# Mutating a nanobody against a Pseudanabaena response regulator

The target is a response regulator receiver protein from Pseudanabaena: MQRRKESLENLENNLLENGSEQDLLINPLILLADDNPINIETFANYLTSRGYRVILAANGQEAIDLAIAQKPNLVLMDIQMPVLDGIAAIEIIRANPFLKHIPIVALTALAMQGDREKCMAVGANEYLAKPVQLSHLTATIQRLLSSSA

The starting binder is a nanobody of 124 residues: QVQLVESGGGLVQAGGSLKVSCAASGRTYNLGIMAWFRQAPGKEREFVSGINWGGGTKYADSVKGRFTISRDNTKNTVSLQMDSLKPEDTAVYYCAADLILPGWRESEDDYDYWGQGTQVTVSS

The two are predicted to dock like this:
Amino acid sequence: MQRRKESLENLENNLLENGSEQDLLINPLILLADDNPINIETFANYLTSRGYRVILAANGQEAIDLAIAQKPNLVLMDIQMPVLDGIAAIEIIRANPFLKHIPIVALTALAMQGDREKCMAVGANEYLAKPVQLSHLTATIQRLLSSSA
Amino acid sequence: QVQLVESGGGLVQAGGSLKVSCAASGRTYNLGIMAWFRQAPGKEREFVSGINWGGGTKYADSVKGRFTISRDNTKNTVSLQMDSLKPEDTAVYYCAADLILPGWRESEDDYDYWGQGTQVTVSS
């Protein structure tokens, strides 16, 4: 019993770092681009509790800069950001030969007609309407990270 | 790159209080985690307290209940309020930061950015 309990704790640590349940990527790096501090707190806290590493961008330009510098495994891109919006950021990422294969999930409010079509046309892999169900977000991320291999 | 500058150190009598602060500047993105480490003469640098962007905190056992970490994400600053100070709290206090969440990072090797340190001296 004592050895099993210690082995289980070691297995849980290995799953977070070297993860058998995340066999393709160990602690995937997610770039979260959103200018709303409440959204950032909600998504970042959830994703880190699920074993992801997270870097934070407050606008589209920061998202591009961090994608170049850190080469994340997936981008969560809020579309409606002030400085450089998410549509423009996706286009720039897709035009970069070193970044164009990174999975991108577009996050947006359903208030604008055609938002999904615009996101998909510029190269988003998935579109999720706000408010985002967190279990659906995790399932989408896991699916996209598995298929990008 | 991120530049960290500590301030607020000094001399204080045992039982007193002191607040140290750290400002991040340069090309500062939202820093995922910020922390304080300290190094007493002849000792290894040790973790004191950390705070992530979402407000989650962690404290070394030796300072729990006496020290309070806080951050202001709009100013990229972190502060450490130190109350009920003891002579064994005498050390150089270092601000540290990293871009990447997650987790509680108590190892100095987990932080890419470091300040120059500020001296805190607690006299009896």

The site spans target helix residues from P37 to S49 and from E62 to Q70, together with the strand R53–L56 and loop residue A58. Both chains are numbered sequentially, without an antibody numbering scheme. All structures and binding changes here are computed predictions, not experimental observations.

## 1. Y29F/L99G

These mutations remove a hydroxyl from CDR1 and a side chain from CDR3. The starting design has no reliable placement on the target, so neither original residue has known contacts.

The modelled interaction gets weaker, and the starting design remains the running best. The mutant cannot be placed reliably either, leaving no structural explanation.

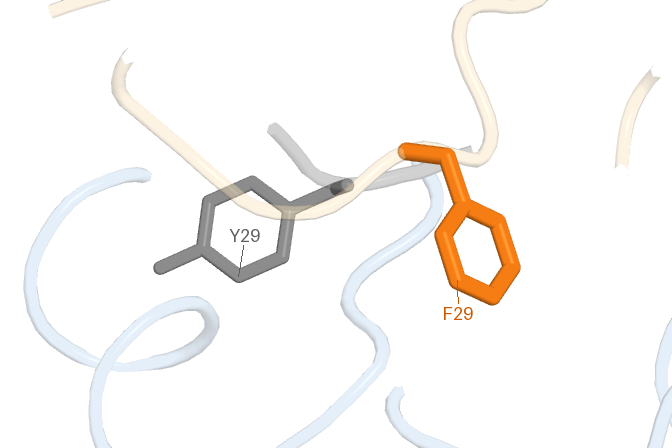
Y29F, with the old binder laid onto the new pose and no target residue near enough to draw; close-ups show old side chains gray, new ones orange and target residues blue. Only one of the repeated predictions is pictured each time, with dashes for its possible hydrogen bonds; the text goes by what most predictions agree on, which may be fewer bonds.

## 2. N30S/W53Y/G56R

Again from the unplaced starting design, this mutant shortens a polar CDR1 residue and, in CDR2, exchanges an aromatic ring and adds a positive charge.

The combination is expected to enhance affinity and becomes the running best. A defined pose emerges: binder S30 rests against target L56, and binder Y53 against target I40 and L56. Binder R56 finds no steady partner. Covering these hydrophobic residues probably helps, though no one mutation can be credited.

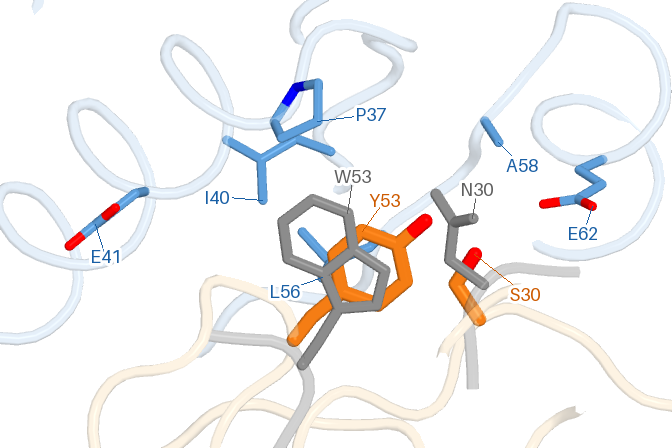
W53Y and N30S with target P37, I40, E41, L56, A58 and E62.

## 3. R105H/D110Y

Two charged CDR3 residues, neither in steady contact with the target, become aromatic.

The modelled interaction gets much weaker, and mutant 2 is retained. The pose becomes uncertain. Contacts do not explain this, although the mutations might disturb the loop's conformation.

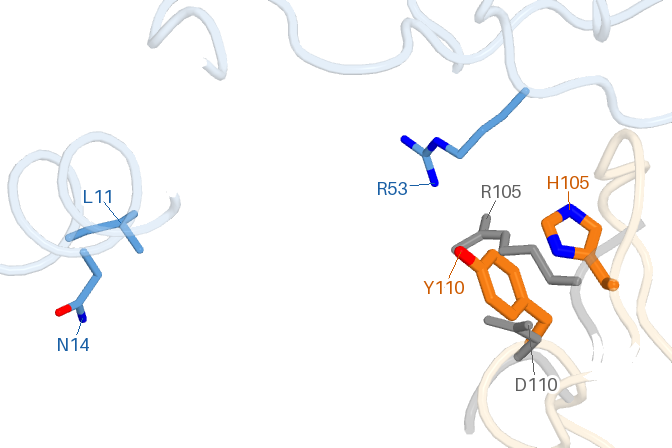
D110Y and R105H with target L11, N14 and R53.

## 4. L101W/G103L

Binder L101 touches target V54 and L56 and forms a backbone-to-backbone hydrogen bond with V54. Binder G103 has no steady contact.

Enlarging both is expected to enhance affinity, and both mutations are kept. W101 preserves the leucine's interactions, extends over target I40, E41, A44 and N45, and hydrogen-bonds to N45. L103 reaches target T48. The pose shifts, so that binder S30 gains a hydrogen bond to target E62 while binder I100 leaves target L29 and I55. The pair probably helps by covering helix and strand together.

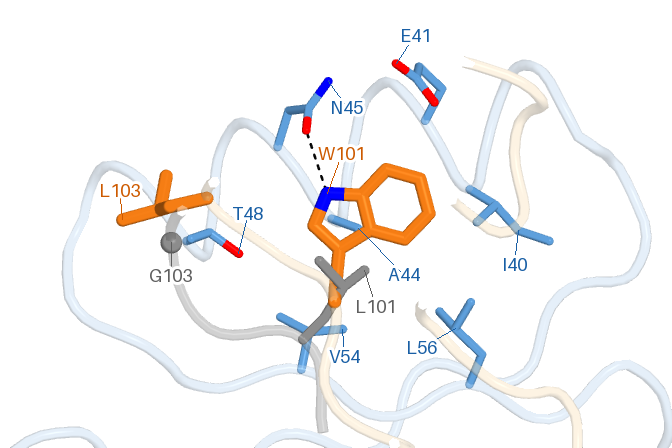
L101W and G103L with target I40, E41, A44, N45, T48, V54 and L56.

## 5. Y53L

Binder Y53, which lies against target I40 and L56, becomes a smaller aliphatic residue.

This mutation is expected to reduce affinity sharply, so mutant 4 stands. Leucine still touches target L56 but loses I40. Hydrophobicity alone seems insufficient without the reach of a ring.

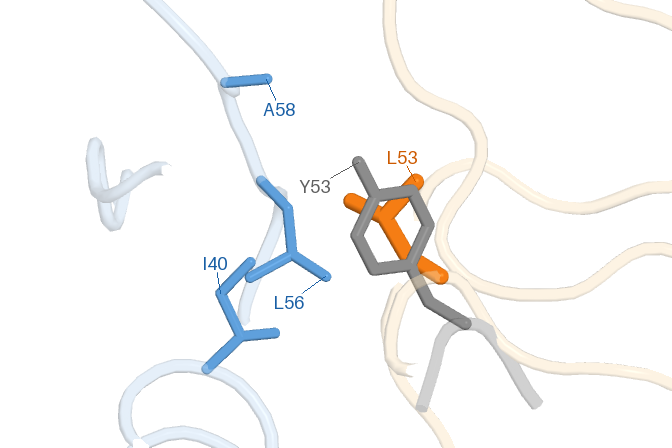
Y53L with target I40, L56 and A58.

## 6. L99A/Y113W

Binder L99 contacts target L66 and Q70, whereas binder Y113 has no steady partner.

With both replaced, the modelled interaction gets far weaker and the mutant is discarded. No dependable pose remains. Alanine may be too short to reach the target helix, but an effect of the larger ring at 113 cannot be excluded.

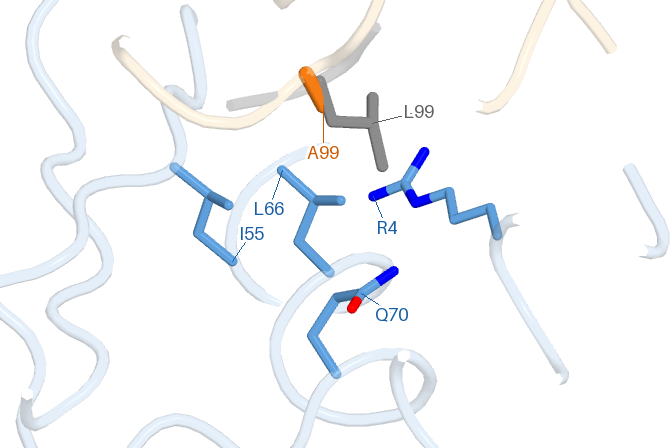
L99A with target R4, I55, L66 and Q70.

## 7. S30D/R105D

Binder S30 touches target L56 and hydrogen-bonds to E62 through backbone and side chain. Binder R105 lies near the like charge of target R4.

The two aspartates are expected to reduce affinity greatly, and neither is kept. The binder loses its defined placement. Repulsion between D30 and target E62 is plausible, though the charge reversal at 105 may also contribute.

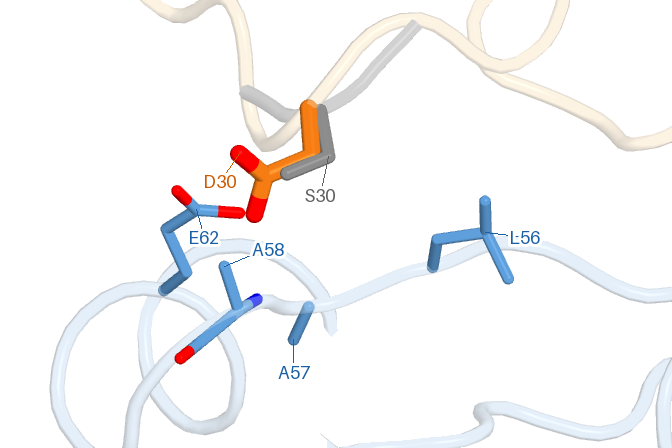
S30D, laid onto the earlier design's pose, with target L56, A57, A58 and E62.

## 8. G32A

This mutation adds a methyl group to CDR1, where binder G32 only grazes target L56.

The modelled interaction gets stronger, making this the running best. A32 now sits firmly against L56, probably filling a small gap beside the hydrophobic side chain. Alanine may also stiffen the loop.

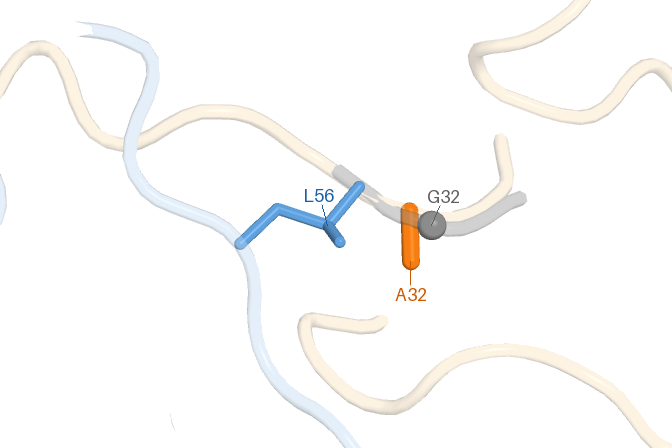
G32A with target L56.

## 9. Y53N

The binder tyrosine spanning target I40 and L56 now becomes a small amide.

A large reduction in affinity is expected, and mutant 8 stays. N53 touches only target L56, and binder A32 loses its own contact with that residue. Leucine and asparagine differ in polarity yet both miss I40, which points to size and shape.

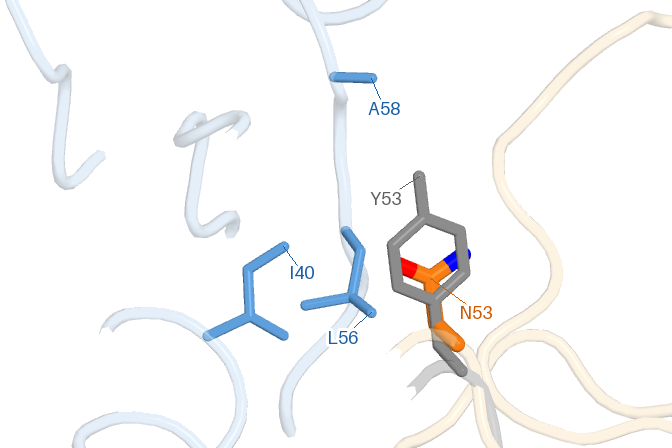
Y53N with target I40, L56 and A58.

## 10. N52T

Binder N52, in CDR2, makes only glancing contact with target E41.

Threonine is expected to enhance affinity and joins the running best. T52 hydrogen-bonds to E41, suggesting that its hydroxyl is better positioned than the amide to meet the carboxylate.

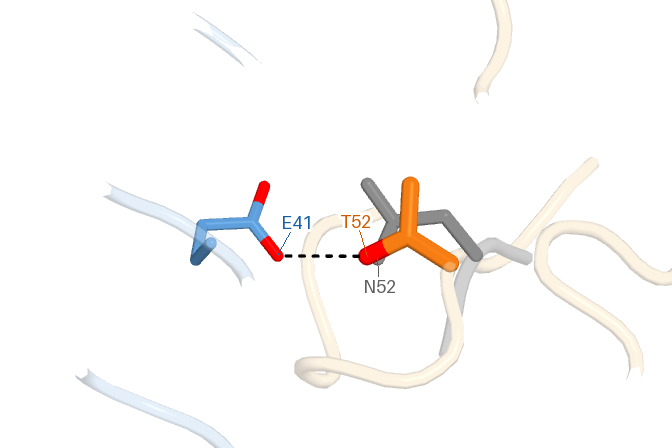
N52T with target E41.

## 11. P102R/R105L

In CDR3, P102 brushes target T48, and R105 currently has no steady contact.

The modelled interaction gets stronger, and both mutations are carried forward. Neither new side chain engages the target consistently, but binder L103 gains contacts with target N45 and S49. The benefit may be indirect, with the altered loop settling closer to the helix.

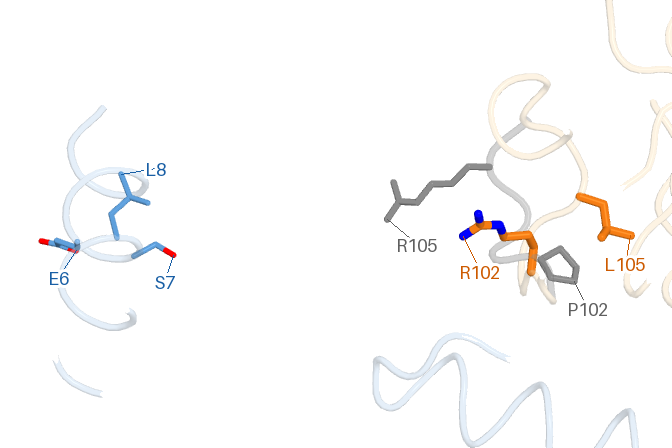
P102R and R105L with target E6, S7 and L8.

## 12. L99G/L103H

Binder L99 now only skims target V54, I55, L56 and Q70, while binder L103 lies along target N45, T48 and S49.

This pair is expected to reduce affinity, leaving mutant 11 in place. H103 trades the leucine's packing for a hydrogen bond to N45, G99 loses the faint Q70 contact, and binder S30 loses its backbone hydrogen bond to target E62. Lost packing or a looser loop could be responsible.

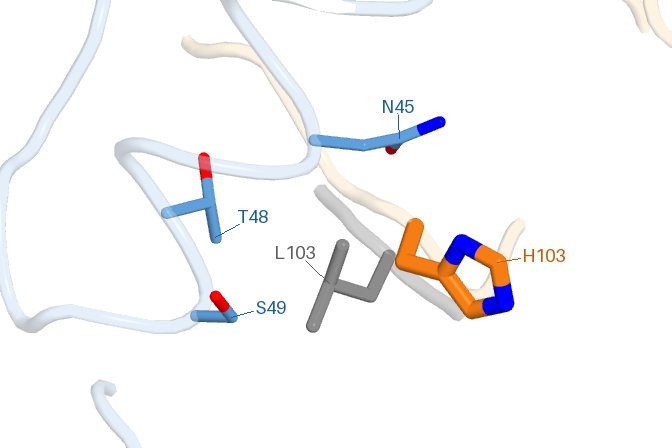
L103H with target N45, T48 and S49.

## 13. S30N/W101S

Binder S30 touches target L56 and bonds to E62. Binder W101 covers target I40, E41, A44, N45 and L56, with hydrogen bonds to N45 and the V54 backbone.

The modelled interaction gets much weaker, and the mutant is set aside. Its pose is unresolved. Serine is presumably too small to replace the indole surface, although the mutation at 30 may share responsibility.

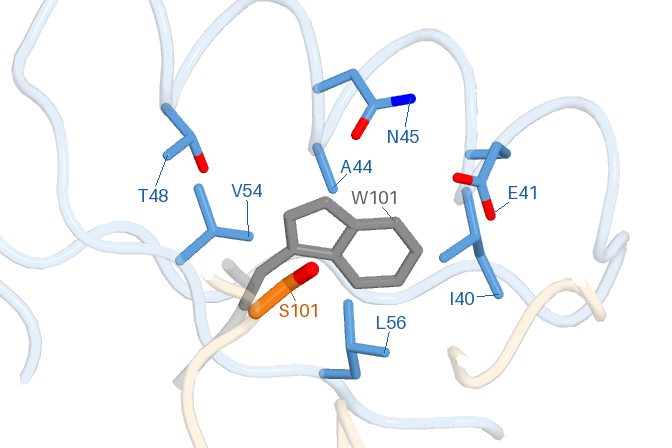
W101S, laid onto the earlier design's pose, with target I40, E41, A44, N45, T48, V54 and L56.

## 14. Y53W/L103E/E106G

Binder Y53 contacts target I40 and L56, and L103 contacts target N45, T48 and S49. Binder E106 has no steady partner.

The modelled interaction is essentially unchanged, so mutant 11 remains the running best. W53 keeps the tyrosine's contacts and adds target D35 and P37. E103 merely grazes N45, and G106 stays unengaged. A gain at 53 may offset a loss at 103, but the effects cannot be separated.

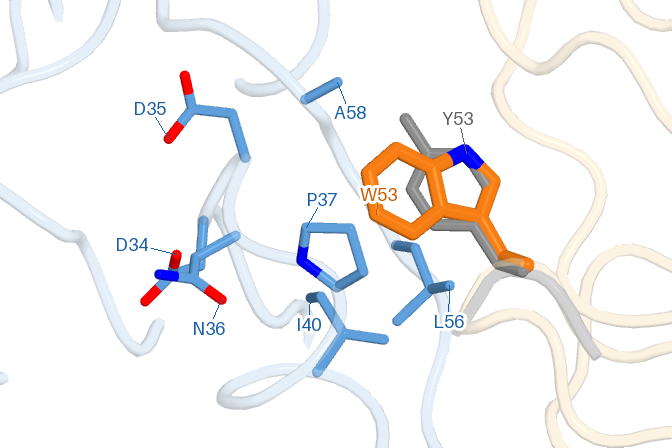
Y53W with target D34, D35, N36, P37, I40, L56 and A58.

## 15. S30Y/G54D

Binder S30 lies against target L56 and hydrogen-bonds to E62. Binder G54 lightly touches target P37 and E41.

Together these mutations are expected to reduce affinity markedly, and they are dropped. Y30 retains L56 but loses the bonds to E62. D54 meets P37 and brings a negative charge close to E41. Binder T52 loses its hydrogen bond to E41, and binder R56 loses the packing and salt bridge it had developed there. Repulsion and lost polar pairing are both likely causes.

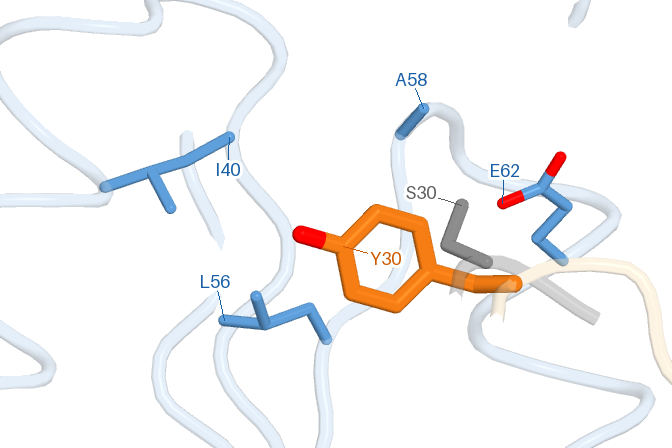
S30Y with target I40, L56, A58 and E62.

## The final design

Mutant 11 is the overall best, with a confidently modelled interface and a far stronger predicted interaction than the starting design. It carries N30S/G32A/N52T/W53Y/G56R/L101W/P102R/G103L/R105L.

Its sequence is: QVQLVESGGGLVQAGGSLKVSCAASGRTYSLAIMAWFRQAPGKEREFVSGITYGGRTKYADSVKGRFTISRDNTKNTVSLQMDSLKPEDTAVYYCAADLIWRLWLESEDDYDYWGQGTQVTVSS

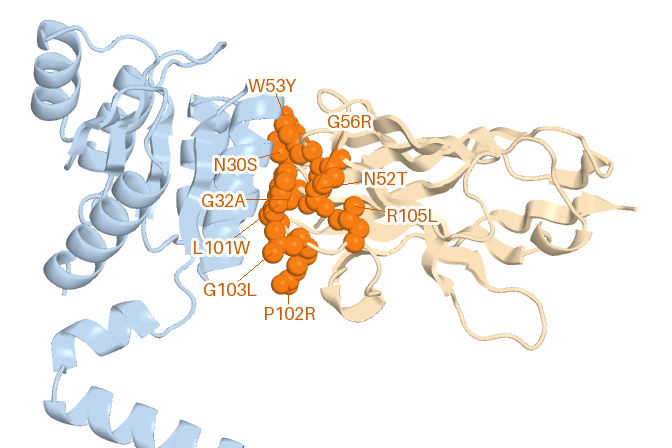
The final complex, with target pale blue, binder pale orange and side chains that differ from the start as orange spheres.

## What this target wants

The predictions favor covering target I40 and L56 with large aromatics. Binder W101 bridges helix and strand while hydrogen-bonding to target N45 and the V54 backbone. Position 53 needs a ring: tyrosine serves, and tryptophan appears compatible. Alanine at 32 adds to the packing around target L56.

Around this core, the predictions favor hydrogen-bond donors facing the target's glutamates: binder S30 at E62, and binder T52 and the positively charged R56 at E41. At the edges, binder L103 lies along target N45, T48 and S49, binder Y29 against target D65 and L66, and binder I100 against target R53.

The clearest thing to avoid is a smaller, nonaromatic residue at binder position 53. The predictions also argue against shrinking W101 or L99, replacing S30, and placing acidic side chains near target E41 or E62, though that evidence comes from combined mutations and is less certain.